# Designing an antibody Fv against a YdhG-like domain

A loop lysine, ringed by acidic side chains from the starting antibody, is the most distinctive residue of this site. It belongs to our target, a YdhG-like domain-containing protein from Actinomycetes.

Target sequence: MGDVDKILEKGGALTRQVHELLLELFPDAVLTADDENIGYGTTTGYKGLKFTVAPFSGYVRLGIAGGAALDDPANLMQGTGKVHRHLKVRSAGQLADPALRDLLAAALE

Starting Fv: VH: QVQLVQSGAEVKKPGASVKVSCKASGYTFTYYDMHWVRQAPGQGLEWMGYIDPEDGETNYHQNFKDRVTMTRDTSISTAYMELSRLRSDDTAVYYCARNRSAFSPWGELDPWGQGTTVTVSS VL: DIVMSQSPSSLSASVGDRVTITCKSSQSVYNEDWGQNSLAWYQQKPGKSPKLLIYWGDSLESGVPDRFSGSGSGTDFTLTISSLQPEDFATYYCQQGKTPITFGQGTKLEIK

All structures here are modeled, and all effects on binding are estimates that no experiment has tested. Binder residues carry HC (heavy chain) or LC (light chain), and unprefixed residues are the target's. Numbering is sequential along each chain.

The lysine is K47, and it faces CDR-H2. CDR-H3 lies across the region from T32 to T52, while CDR-L1 reaches the loop from T80 to H84. Each candidate is compared with the baseline, the best design so far.

## CDR-H2 and the light-chain periphery

Next to the starting design, the HC D52N variant is predicted to bind the target better. The aspartate forms a salt bridge with K47, whereas the similarly shaped but neutral asparagine only grazes Y46 and K47. Since HC D55 and HC E57 already pair with that lysine, removing this charge may ease repulsion within the loop at little cost. The change enters the baseline.

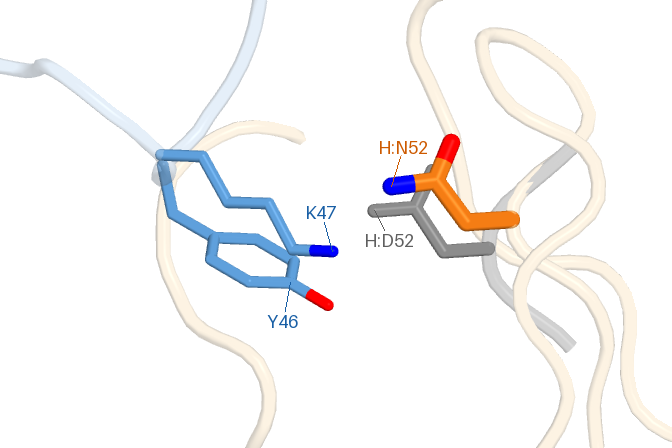
HC D52N beside target Y46 and K47, with the old side chain gray, the new one orange and target residues blue. Dashes in these pictures mark polar contacts in a single prediction; a bond that most other predictions lack is treated as absent in the text.

For LC Y30F/P100S, the computed binding outcome against the baseline is a gain. These positions, in CDR-L1 and CDR-L3, make no lasting contact with the target before or after. Elsewhere, HC A102 settles against D34 and LC W34 leaves L49. The contacts offer no clear explanation, and neither change can be credited alone. Both are carried forward.

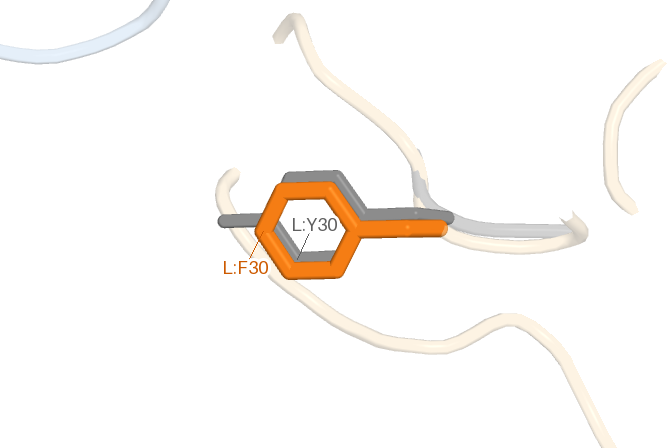
LC Y30F, with the old binder laid onto the new pose and no target residue near enough to draw.

## CDR-H3 at the center

Relative to the baseline, HC F103G is predicted to strongly disfavor complex formation. The phenylalanine rests against T32, D34, N37, G39, G45 and L49; with glycine, the Fv cannot be placed reliably on the target. Target glycines leave backbone open for a flat ring to cover, so the phenylalanine probably anchors the interface. A glycine in its place may also loosen CDR-H3. We keep the ring.

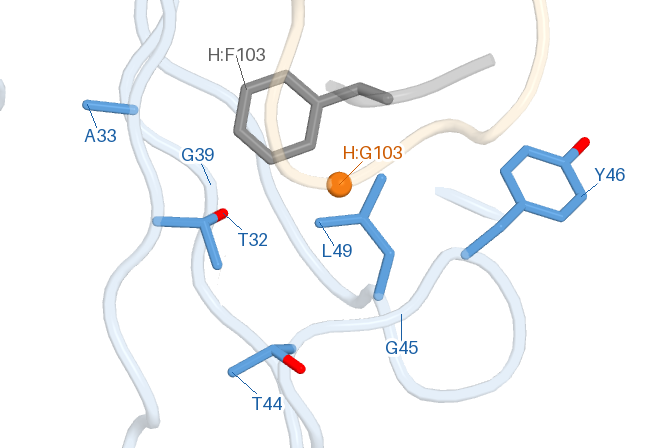
HC F103G among target T32, A33, G39, T44, G45, Y46 and L49.

The modeled binding call for HC R100K is essentially no change. Arginine lies along E36 and forms a salt bridge with it. Lysine pairs with neighboring D35 instead, and LC Q36 picks up a hydrogen bond to R61. This acidic loop seems able to offer a partner to either cation. The baseline retains arginine.

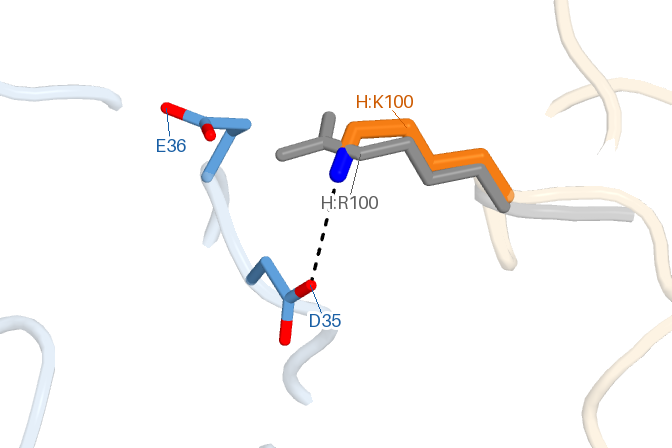
HC R100K with target D35 and E36.

The HC P105L candidate is expected to bind worse than the baseline. Proline and leucine both sit against Y46, so the contacts alone do not explain the difference. Proline restricts its own backbone and may hold CDR-H3 in a shape that leucine supports less well. Proline stays.

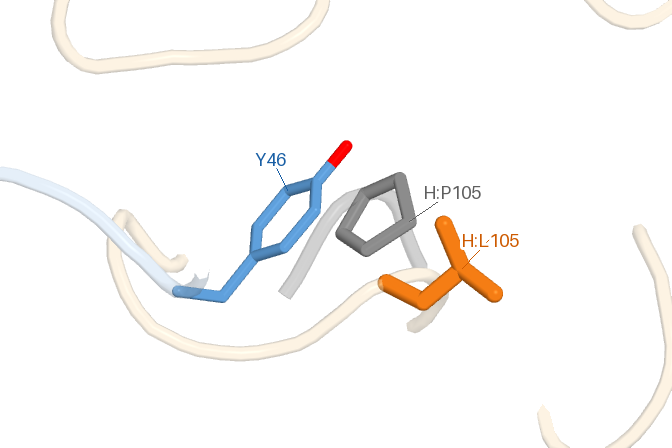
HC P105L next to target Y46.

## Acidic side chains in CDR-L1 and CDR-H2

With the baseline as the point of comparison, the predicted binding outcome for LC E32L is a loss. This CDR-L1 glutamate leans on T80 and shares a backbone hydrogen bond with G81. Leucine keeps that bond and adds another to the T80 backbone, while LC Q36 bonds to R61, but the packing against T80 disappears. Extra hydrogen bonds need not improve a design, and this spot may simply suit a polar side chain. The change is dropped.

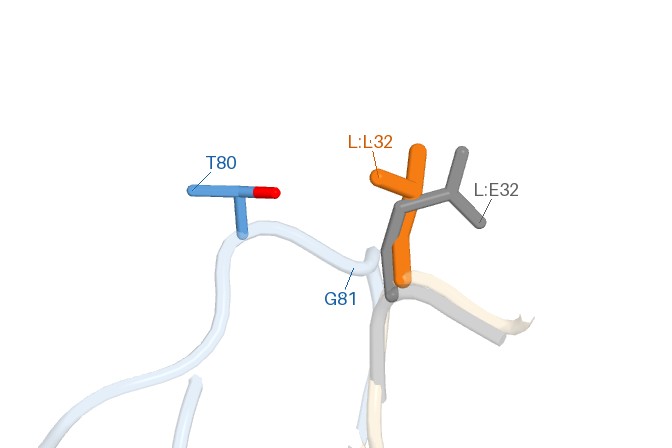
LC E32L with target T80 and G81.

In the models, HC E57Q seems to disfavor complex formation sharply relative to the baseline. The CDR-H2 glutamate forms a salt bridge with K47, while glutamine finds no stable partner on the target. The backbone bond between LC E32 and G81 also goes. Because the two side chains are nearly the same size, the missing charge is the likely cause. Glutamate remains.

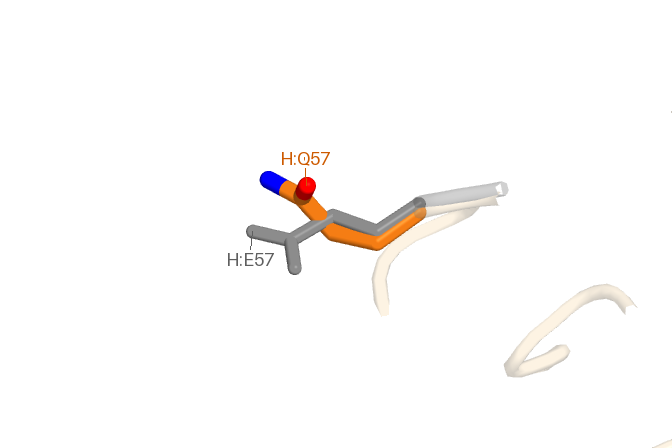
HC E57Q, with the old binder superposed on the new pose and no target residue within drawing range.

The computed binding call for HC E57Y is a large loss. Tyrosine likewise gives up the K47 salt bridge without establishing a contact of its own, and HC A102 no longer rests against D34. Neither an amide nor an aromatic ring replaces the carboxylate, which suggests that this charge matters in a way that the charge of HC D52 does not. The baseline stands.

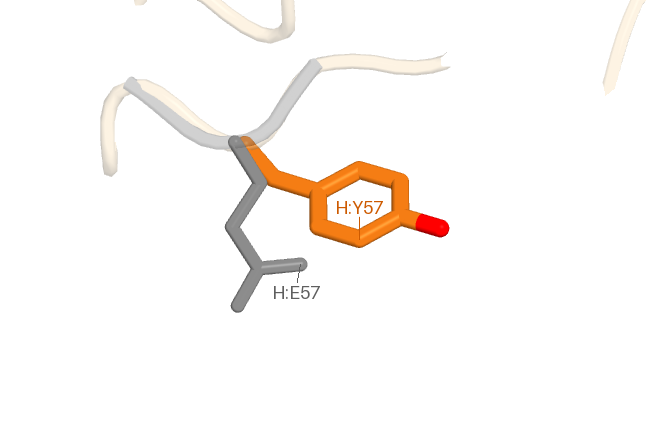
HC E57Y, with the old binder overlaid on the new pose and no target residue close enough to show.

Next to the baseline, the LC D33K variant is predicted to bind far worse. This CDR-L1 aspartate nestles against G81, V83 and H84 and hydrogen-bonds to the backbone of K82, V83 and H84. Lysine manages only packing against V83 and a backbone-to-backbone bond with H84, and LC E32 loses its bond to G81. A short carboxylate can accept hydrogen bonds from successive backbone NH groups. Lysine's side chain cannot, which probably explains the result. We keep aspartate.

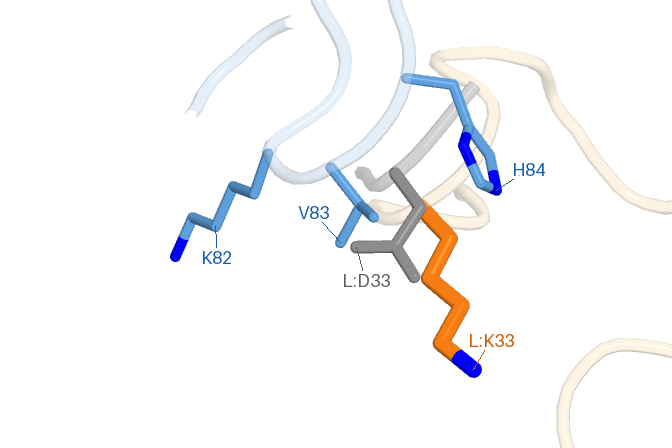
LC D33K with target K82, V83 and H84, the old binder laid onto the new pose.

## The heavy chain around T44 and Y46

The modeled binding outcome for HC E54L, set against the baseline, is a gain. At this CDR-H2 position, glutamate and leucine both merely brush T44, so no new contact accounts for it. As with HC D52N, the benefit may come from thinning out the negative charge of a very acidic loop. Leucine joins the baseline.

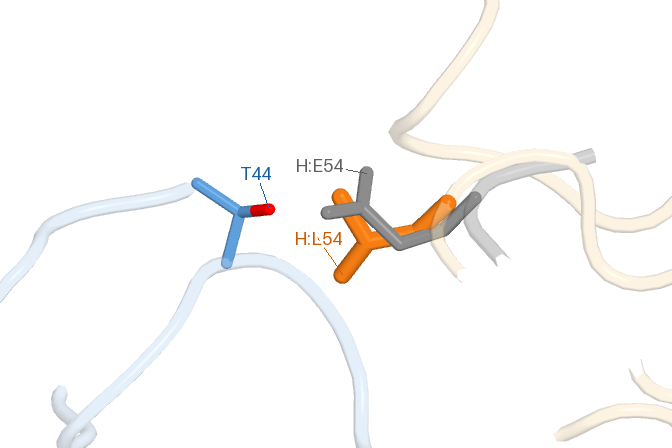
HC E54L near target T44.

Relative to this baseline, HC D33N is predicted to leave complex formation about the same. In CDR-H1, either residue packs against Y46 and hydrogen-bonds to it, so the interaction apparently needs no charge. Other contacts shift: HC F103 reaches A33, the LC D33 backbone bonds to H86, and LC Q36 bonds to R61. Meanwhile, HC S101 loses its hydrogen bond to D34 and LC W34 its packing against R61. The change is not adopted.

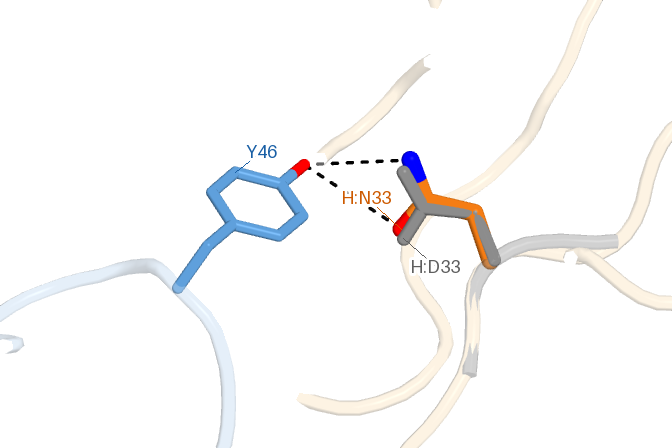
HC D33N beside target Y46.

## The D34 loop and the F56 strand

For HC T28K/S101Y, the predicted binding call is a large loss. HC position 28, in CDR-H1, has no persistent target contact with either side chain. In CDR-H3, serine's hydrogen bond to D34 gives way to a tyrosine that only skims D34 and E36. HC Y32 gains a bond to the A33 backbone, and LC W34 stops packing against R61. Tyrosine may be too bulky to put its hydroxyl where serine does, although this pair cannot isolate the cause. Neither change is kept.

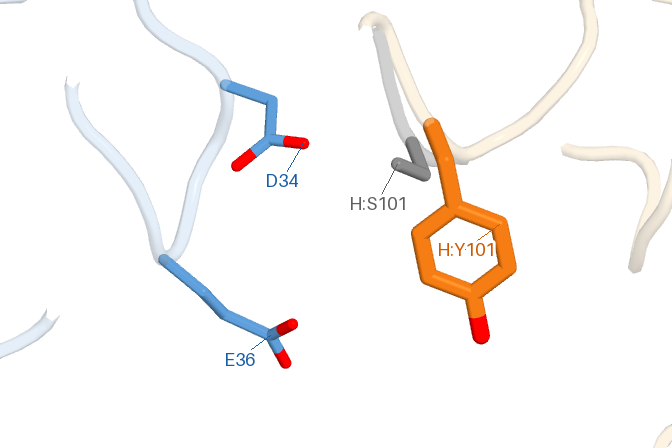
HC S101Y with target D34 and E36.

The LC Q36R candidate is expected to bind better than the baseline. The CDR-L1 glutamine hardly reaches F56, whereas arginine lies against it, and LC W34 now meets T52. Arginine's long chain and flat, charged tip suit an aromatic partner. That pairing may outweigh what is lost: the LC E32 bond to G81, the LC Y55 bond to E36, and LC W34's packing against R61. Arginine is carried forward.

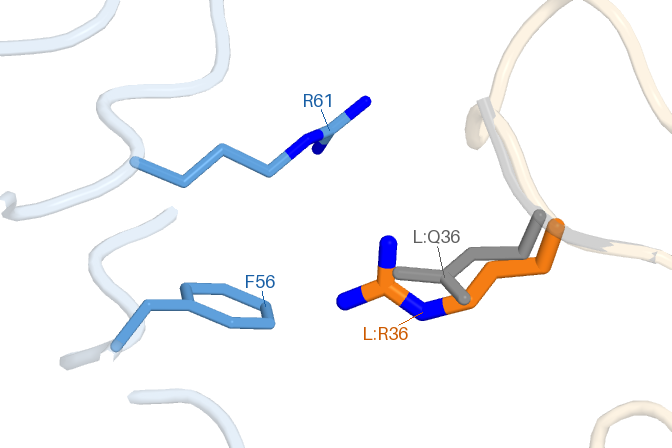
LC Q36R with target F56 and R61.

Against the updated baseline, the computed binding outcome for HC S101R is a loss. Serine by now touches D34 only lightly, and arginine does no more. The contact differences appear in the light chain. LC R36 leaves F56 for a salt bridge with E36, and LC W34 comes away from T52 and H84. Hydrogen bonds gained from LC E32 to G81 and from LC W56 to E36 apparently do not compensate. A large side chain here may disturb how the Fv sits, so serine stays.

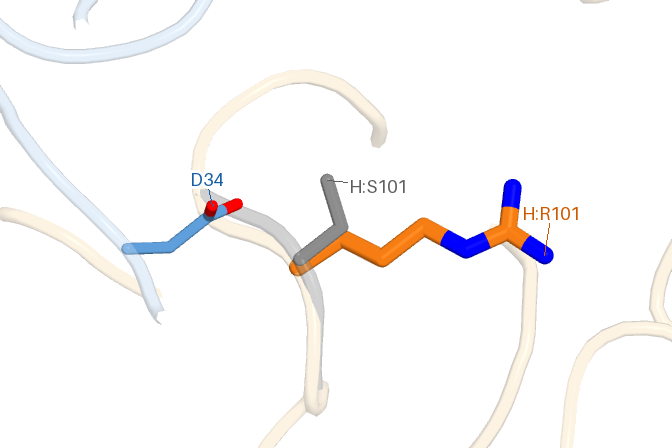
HC S101R near target D34.

## The whole interface

The best design combines HC D52N/E54L with LC Y30F/Q36R/P100S. It is predicted to bind far better than the start, through a confidently modeled interface in which HC N52 now hydrogen-bonds to Y46.

Final Fv: VH: QVQLVQSGAEVKKPGASVKVSCKASGYTFTYYDMHWVRQAPGQGLEWMGYINPLDGETNYHQNFKDRVTMTRDTSISTAYMELSRLRSDDTAVYYCARNRSAFSPWGELDPWGQGTTVTVSS VL: DIVMSQSPSSLSASVGDRVTITCKSSQSVFNEDWGRNSLAWYQQKPGKSPKLLIYWGDSLESGVPDRFSGSGSGTDFTLTISSLQPEDFATYYCQQGKTSITFGQGTKLEIK

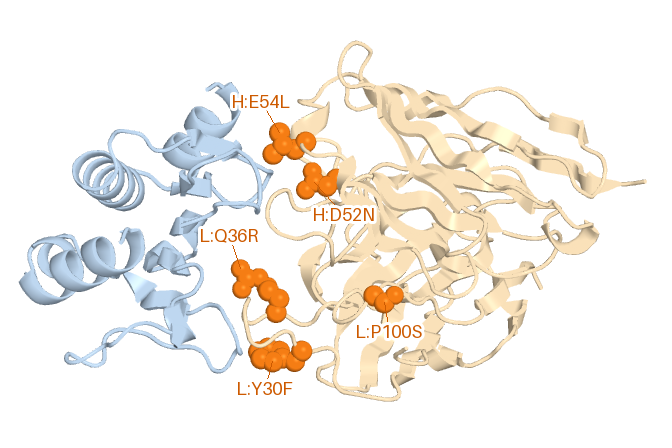
The final complex, with the target pale blue, the binder pale orange and side chains that differ from the start as orange spheres.

The predictions favor an interface carried by an aromatic ring at HC 103 over G39 and G45, a carboxylate at HC 57 for K47, and a short carboxylate at LC 33 for the backbone from K82 to H84. In support, they prefer arginine at LC 36 against F56, proline at HC 105 against Y46, and glutamate at LC 32 beside T80. HC 100 accepts arginine or lysine, and HC 33 accepts aspartate or asparagine.

They also favor neutral residues at HC 52 and HC 54, so the acids around K47 must be judged individually. The moves they disfavor are stripping the ring from HC 103, neutralizing HC 57, reversing the charge at LC 33, placing leucine at HC 105 or LC 32, and, most likely, adding bulk at HC 101.